Mutating a nanobody against a Deinococcus sigma-70 region 2 protein

The starting design is a 113-residue nanobody that lies across helices of its target, an RNA polymerase sigma-70 region 2 domain-containing protein from Deinococcus cellulosilyticus. All structures and outcomes here are computed predictions, untested by experiment.

Target sequence: MWQVKTKNTIEMNNPHVLDLQYLHATYGSKVLTLATLLVGDKQVAEELMVNTFVEVHQKWHTFDPQQQDIQTFILQVTHRLCLKYLSQQRERPTLQVKWDAKQGRFVKNPS

Starting nanobody: EVQLVESGGGVVQPGGSLRLSCVASRIIVSIDVMAWYRQTPGNQRDWLATIFTGGITFYADSVKGRFTVSRDNAKNTVYLQMNSLRPEDTALYYCRDVNTGYWGQGTLVTVSS

Residues are numbered sequentially along each chain, without an antibody numbering scheme. In the nanobody's CDR2 loop, Phe52, Ile56 and Phe58 cover target Leu20, Gln21, His24, Val50, Val54 and His57. Binder Val33 in CDR1 and Val98 in CDR3 also meet target Val54. In the framework, Trp47 rests against target Glu46, Glu47 and Val50, Tyr37 hydrogen-bonds to target Glu47, and Asp61 forms a salt bridge with target Lys42.

Mutations are always in the binder. Each mutant is built on and compared with the baseline, the best design so far.

What do Phe52Tyr and Arg96Lys do to the starting design?

Result: The mutant is far less likely to bind, by the model, and has no reliable placement. Binder Phe52 lies against target Leu20, Val54 and His57, where an added hydroxyl might be buried without a partner. Binder Arg96 only grazes target Glu47, but its replacement could also matter.

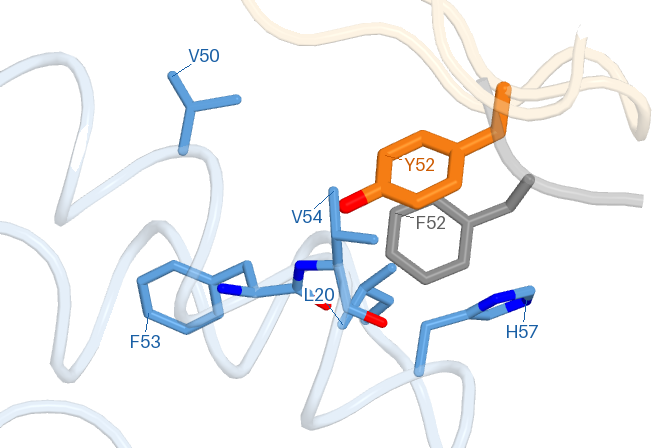
Phe52Tyr near target Leu20, Val54 and His57, with the old side chain gray, the new one orange and target residues blue. Only one of the repeated predictions is pictured each time, with dashes for its possible hydrogen bonds; some don't hold up in repeat predictions, and the text doesn't count them.

How do Ile56Ser, Phe58Tyr and Arg96His fare?

Result: They rank far lower, with no dependable pose. Serine removes much of the side chain that meets target Gln21, while tyrosine adds a hydroxyl to the ring beside target His24 and Val50. Both make CDR2 more polar, a possible cost that cannot be separated from the change at 96.

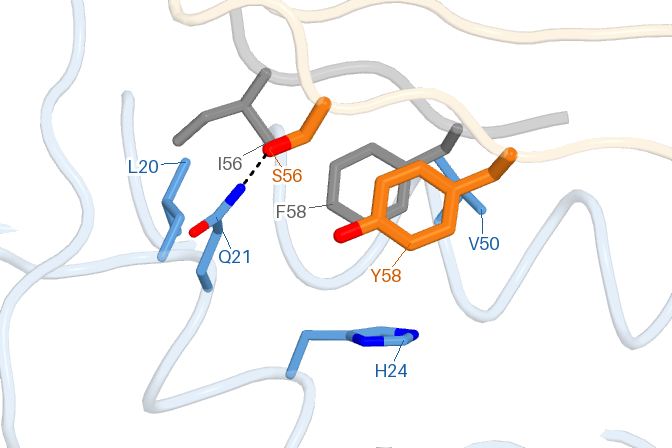
Phe58Tyr and Ile56Ser with target Leu20, Gln21, His24 and Val50.

What follows from Asp32Glu and Gly101Asp?

Result: The pair is expected to reduce affinity greatly, and the model cannot place the mutant with confidence. A longer acid might disturb binder Asp32's hydrogen bond to target His57. Binder Gly101 has no consistent contact, so any effect there may involve the shape or charge of CDR3.

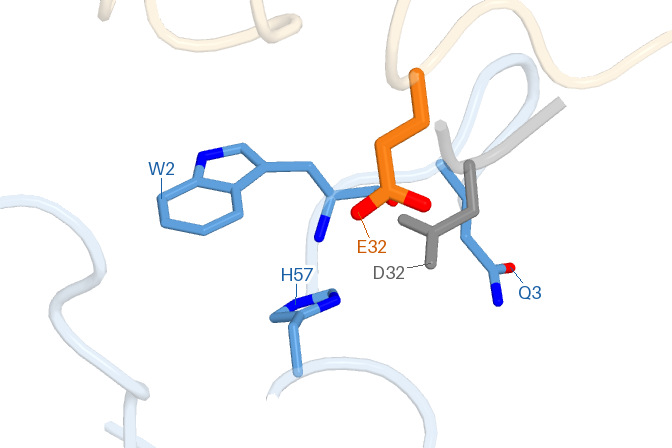
Asp32Glu with target Trp2, Gln3 and His57.

How does the binder respond to Val33Ile, Ile56Phe and Phe58Leu?

Result: The modelled interaction gets much stronger. Binder Phe56 spans target Leu20, Gln21 and His24, where isoleucine met only Gln21. The smaller Leu58 keeps target His24 and Val50, and Ile33 adds target His57 to its contact with Val54.

As the pose shifts, binder Phe52 gains target Val50 and Phe53, while binder Asp46 and Trp47 lose target Gln43. Fuller coverage of the nonpolar helix surface probably explains the gain, though no single mutation can be credited. All three enter the baseline.

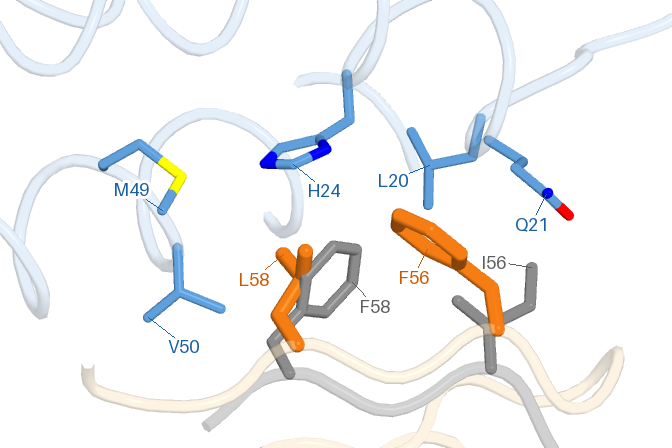
Ile56Phe and Phe58Leu with target Leu20, Gln21, His24, Met49 and Val50.

What happens with Ile33Pro, Thr53Glu and Phe56Leu?

Result: This mutant ranks far lower. Binder Leu56 leaves target Leu20, Gln21 and His24 for His57. Pro33 retains only target Val54, and Glu53, like the threonine, just brushes target His57. In the shifted pose, binder Tyr37 and Trp47 both lose target Glu47, so the damage appears to extend from the loops into the framework.

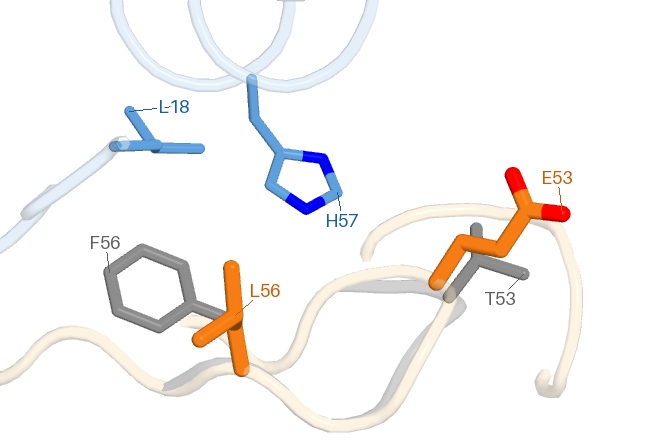
Phe56Leu and Thr53Glu with target Leu18 and His57, the old binder overlaid on the new pose.

What is the effect of Phe56Asn, Leu58Met and Val98Tyr?

Result: Predicted affinity falls sharply, and no trustworthy pose emerges. A small polar asparagine is unlikely to cover target Leu20, Gln21 and His24 as the ring does, and tyrosine may crowd target Val54. Methionine preserves the nonpolar character at 58, but its own effect is hidden.

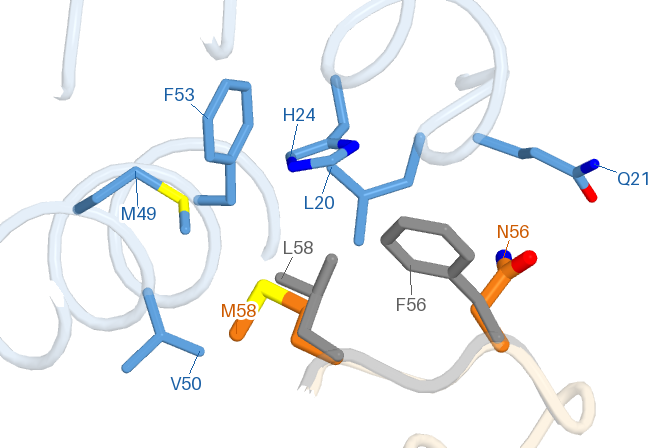
Leu58Met and Phe56Asn, overlaid on the baseline pose, with target Leu20, Gln21, His24 and Val50.

How do Thr50Met and Phe56Tyr compare with the baseline?

Result: By the model, binding becomes far less likely, and the placement is uncertain. Binder Thr50 sits against target Val50, where a long methionine may not fit. Tyrosine keeps the ring at 56 but adds a hydroxyl that needs room and a partner. Either could be responsible.

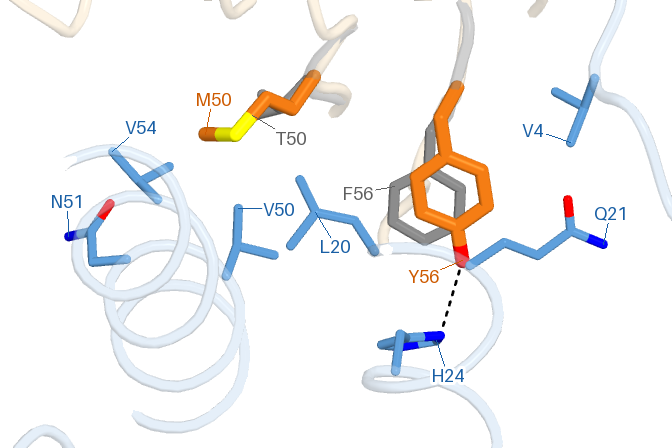
Phe56Tyr and Thr50Met with target Leu20, Gln21, His24, Val50 and Val54.

What comes of Asp32Ser, Ile33Val and Leu58Met?

Result: The rank is about the same, and the baseline stays. Binder Met58 keeps target His24 and Val50 and extends to Met49 and Phe53, while Val33 only grazes target Val54 and His57. Neither Asp32 nor Ser32 holds a contact here. With a shift in pose, binder Thr53 gains a hydrogen bond to target His57 and binder Asn99 loses one to target Gln58. Gains and losses may cancel, and methionine appears acceptable at 58.

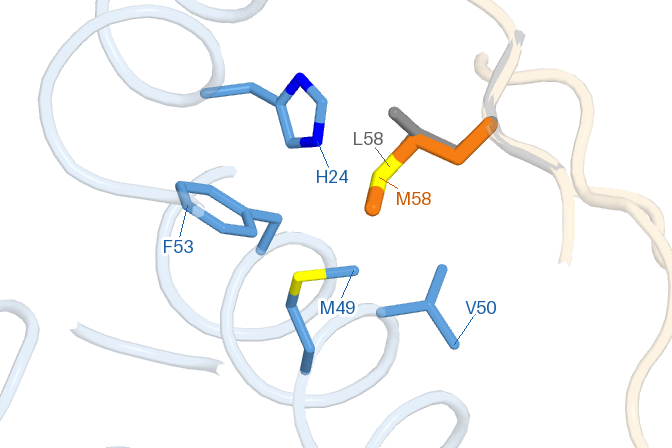
Leu58Met with target His24, Met49, Val50 and Phe53, the old binder overlaid on the new pose.

Where do Phe52Trp, Thr53Gln and Phe56Asn lead?

Result: The modelled interaction gets much weaker, and the binder adopts a different pose. Its Trp52 keeps target Leu20, Val54 and His57 but misses Val50 and Phe53, and Gln53 has no lasting contact. Asn56 hydrogen-bonds to target His57, apparently a poor exchange for the ring's coverage of target Leu20, Gln21 and His24.

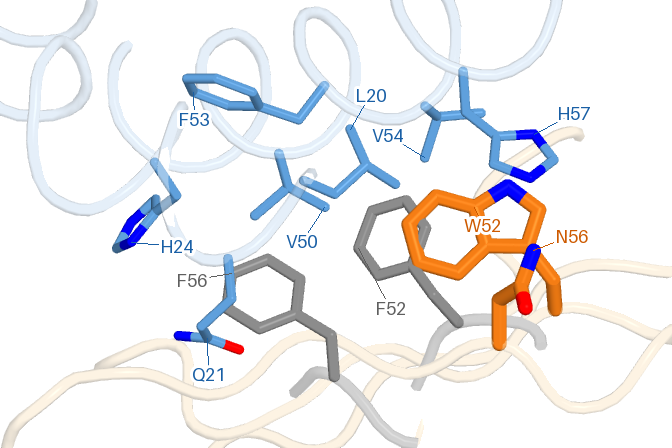
Phe52Trp and Phe56Asn with target Leu20, Gln21, His24, Phe53, Val54 and His57.

What do Asn99Leu and Gly101Lys do in CDR3?

Result: They are expected to enhance affinity, and both join the baseline. Binder Leu99 lies against target Gln58, replacing a hydrogen bond with nonpolar contact. An exposed hydrogen bond competes with water, so the trade may be favorable. Lys101, like glycine, makes no regular contact, though its charge or effect on the loop could contribute. The pose shifts, taking binder Phe52 off target Val50.

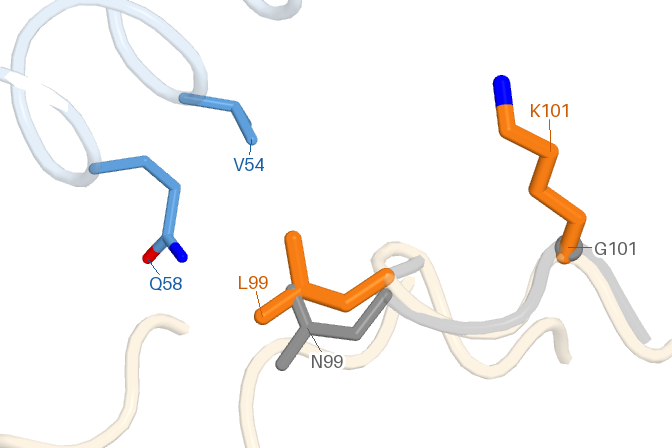
Asn99Leu and Gly101Lys with target Val54 and Gln58, the old binder overlaid on the new pose.

How does a mutant with Phe52Trp, Phe56Trp and Leu58Gln perform?

Result: It ranks lower. Both tryptophans keep the phenylalanines' partners, and Trp52 adds target His57. The shifted pose also restores binder Trp47's backbone hydrogen bond to target Gln43. However, Gln58 loses target His24 and puts a polar amide beside target Val50. That may outweigh the additions, or the larger rings may fit less well.

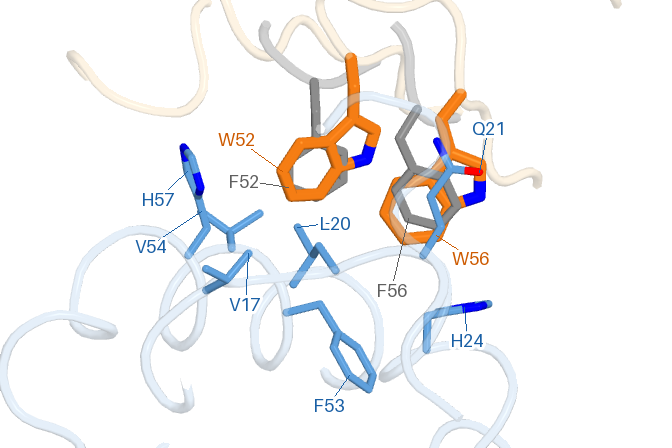
Phe52Trp and Phe56Trp with target Leu20, Gln21, His24, Phe53, Val54 and His57.

What about Ile33Val, Phe52Trp and Leu58Tyr?

Result: A large drop in affinity is predicted, with no convincing pose. Valine shortens the side chain facing target Val54, while bigger rings must fit beside target Leu20 and Phe53 at position 52, and target His24 and Val50 at 58. Val33 and Trp52 have each appeared in defined poses, which casts suspicion on Tyr58 or the combination.

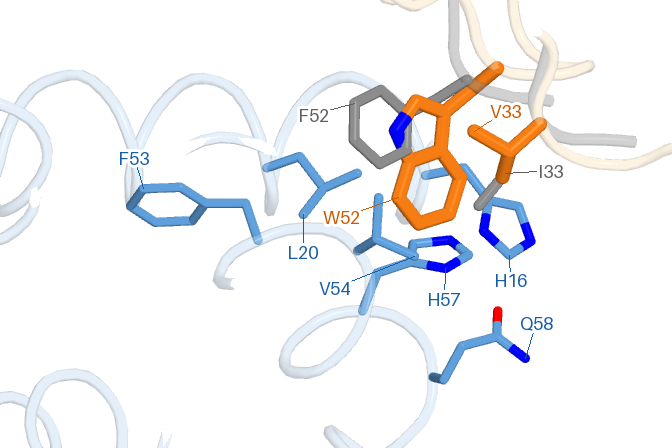
Phe52Trp and Ile33Val, overlaid on the baseline pose, with target Leu20, Phe53, Val54 and His57.

How do Phe56Gly, Leu58Phe and Leu99Phe affect the design?

Result: The mutant ranks far lower, and its position on the target is unresolved. Glycine removes the whole side chain covering target Leu20, Gln21 and His24, a likely cost. The starting design accommodates Phe58, though with different neighbors, and the effect of a ring beside target Gln58 is unknown.

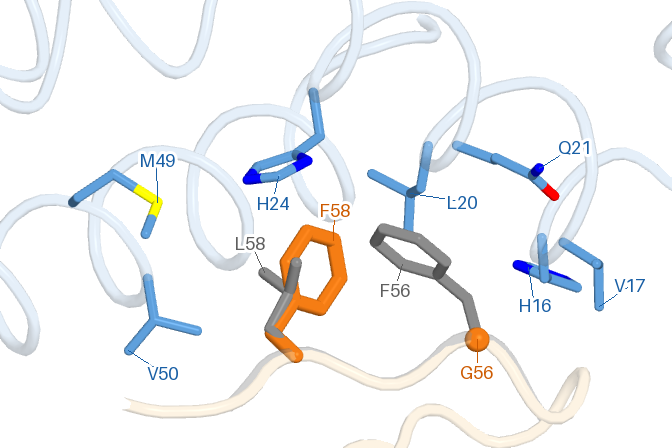
Leu58Phe and Phe56Gly, overlaid on the baseline pose, with target Leu20, Gln21, His24 and Val50.

What changes with Gly55Ser, Leu58Asn and Leu99Arg?

Result: The model finds binding far less likely and settles on no pose. Polar or charged groups replace the leucines that meet target His24, Val50 and Gln58, probably weakening nonpolar contact. Binder Gly55 has no stable contact, but its flexibility may help CDR2 turn.

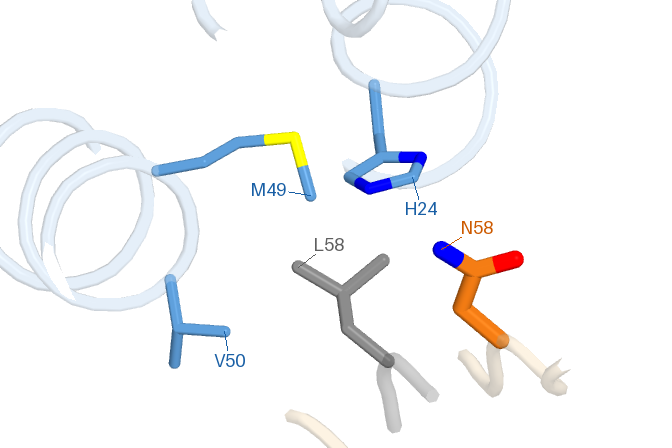
Leu58Asn with target His24, Met49 and Val50.

What is the outcome of Gly55Ile, Phe56Gly and Leu58His?

Result: The modelled interaction weakens greatly, with no credible placement. The ring over target Leu20, Gln21 and His24 is gone, and a more polar histidine replaces the leucine beside target Val50. Isoleucine at neighboring position 55 evidently does not compensate and may strain the loop.

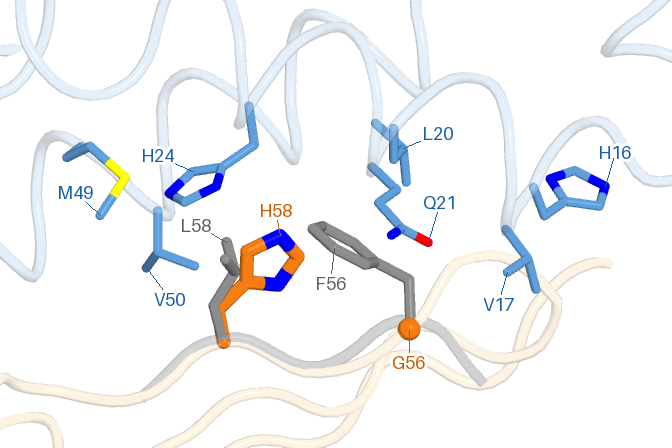
Leu58His and Phe56Gly, overlaid on the baseline pose, with target Leu20, Gln21, His24 and Val50.

How do Ile33Phe and Val98Trp fare?

Result: They are expected to reduce affinity greatly. Both rings keep target Val54. Phe33 adds target His57, while Trp98 meets target Glu55 and Gln58 and hydrogen-bonds to target Asn51. The pose shifts and gains contacts elsewhere too, so the contacts do not explain the decline. Crowding around target Val54 is one possibility.

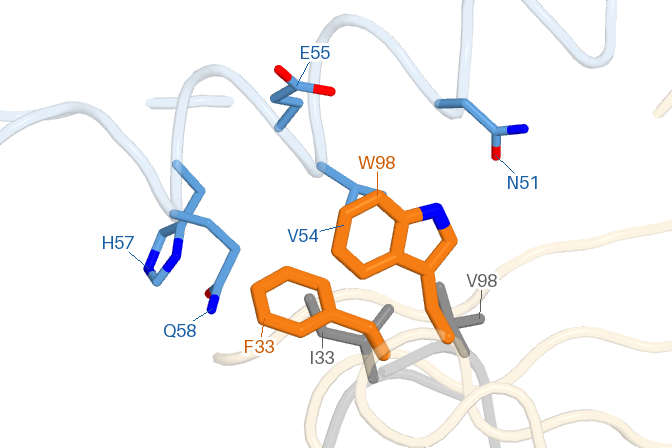
Ile33Phe and Val98Trp with target Asn51, Val54, Glu55, His57 and Gln58.

The best design carries Val33Ile, Ile56Phe, Phe58Leu, Asn99Leu and Gly101Lys. It ranks far higher than the start, and its interface is predicted with confidence.

Final nanobody: EVQLVESGGGVVQPGGSLRLSCVASRIIVSIDIMAWYRQTPGNQRDWLATIFTGGFTLYADSVKGRFTVSRDNAKNTVYLQMNSLRPEDTALYYCRDVLTKYWGQGTLVTVSS

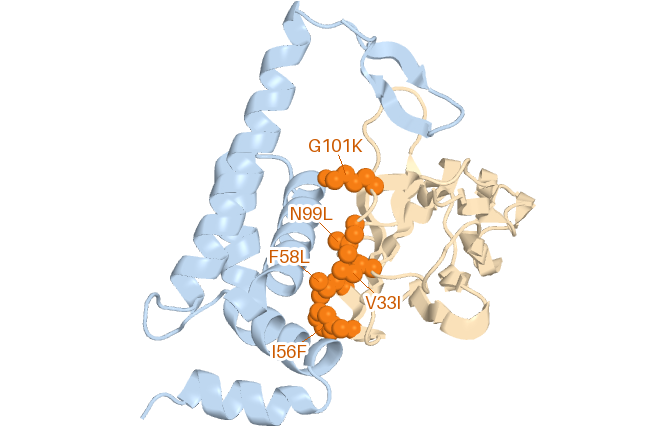
The final complex, with the target pale blue, the binder pale orange and side chains that differ from the start as orange spheres.

The predictions favor nonpolar side chains of fitting size along this target's helices, although every mutation was tried in combination. In CDR2, that means Phe52 against target Leu20, Phe53 and Val54, Phe56 across target Leu20, Gln21 and His24, and leucine or perhaps methionine at 58 against target His24 and Val50. Compact binder residues complete the patch: Thr50 at target Val50, Ile33 and Val98 at target Val54, and Leu99 at target Gln58.

The framework, never mutated here, serves the charged edge. Binder Tyr37 hydrogen-bonds to target Glu47, Arg45 forms a salt bridge with it, and Trp47 covers target Glu46, Glu47 and Val50. Binder Asp61 pairs with target Lys42, despite lying near the like charge of target Glu46.

The predictions disfavor combinations that replace Phe52 or Phe56, put a polar residue at 58, or introduce large rings at both 33 and 98. They favor preserving the close nonpolar fit over simply adding bulk or contacts.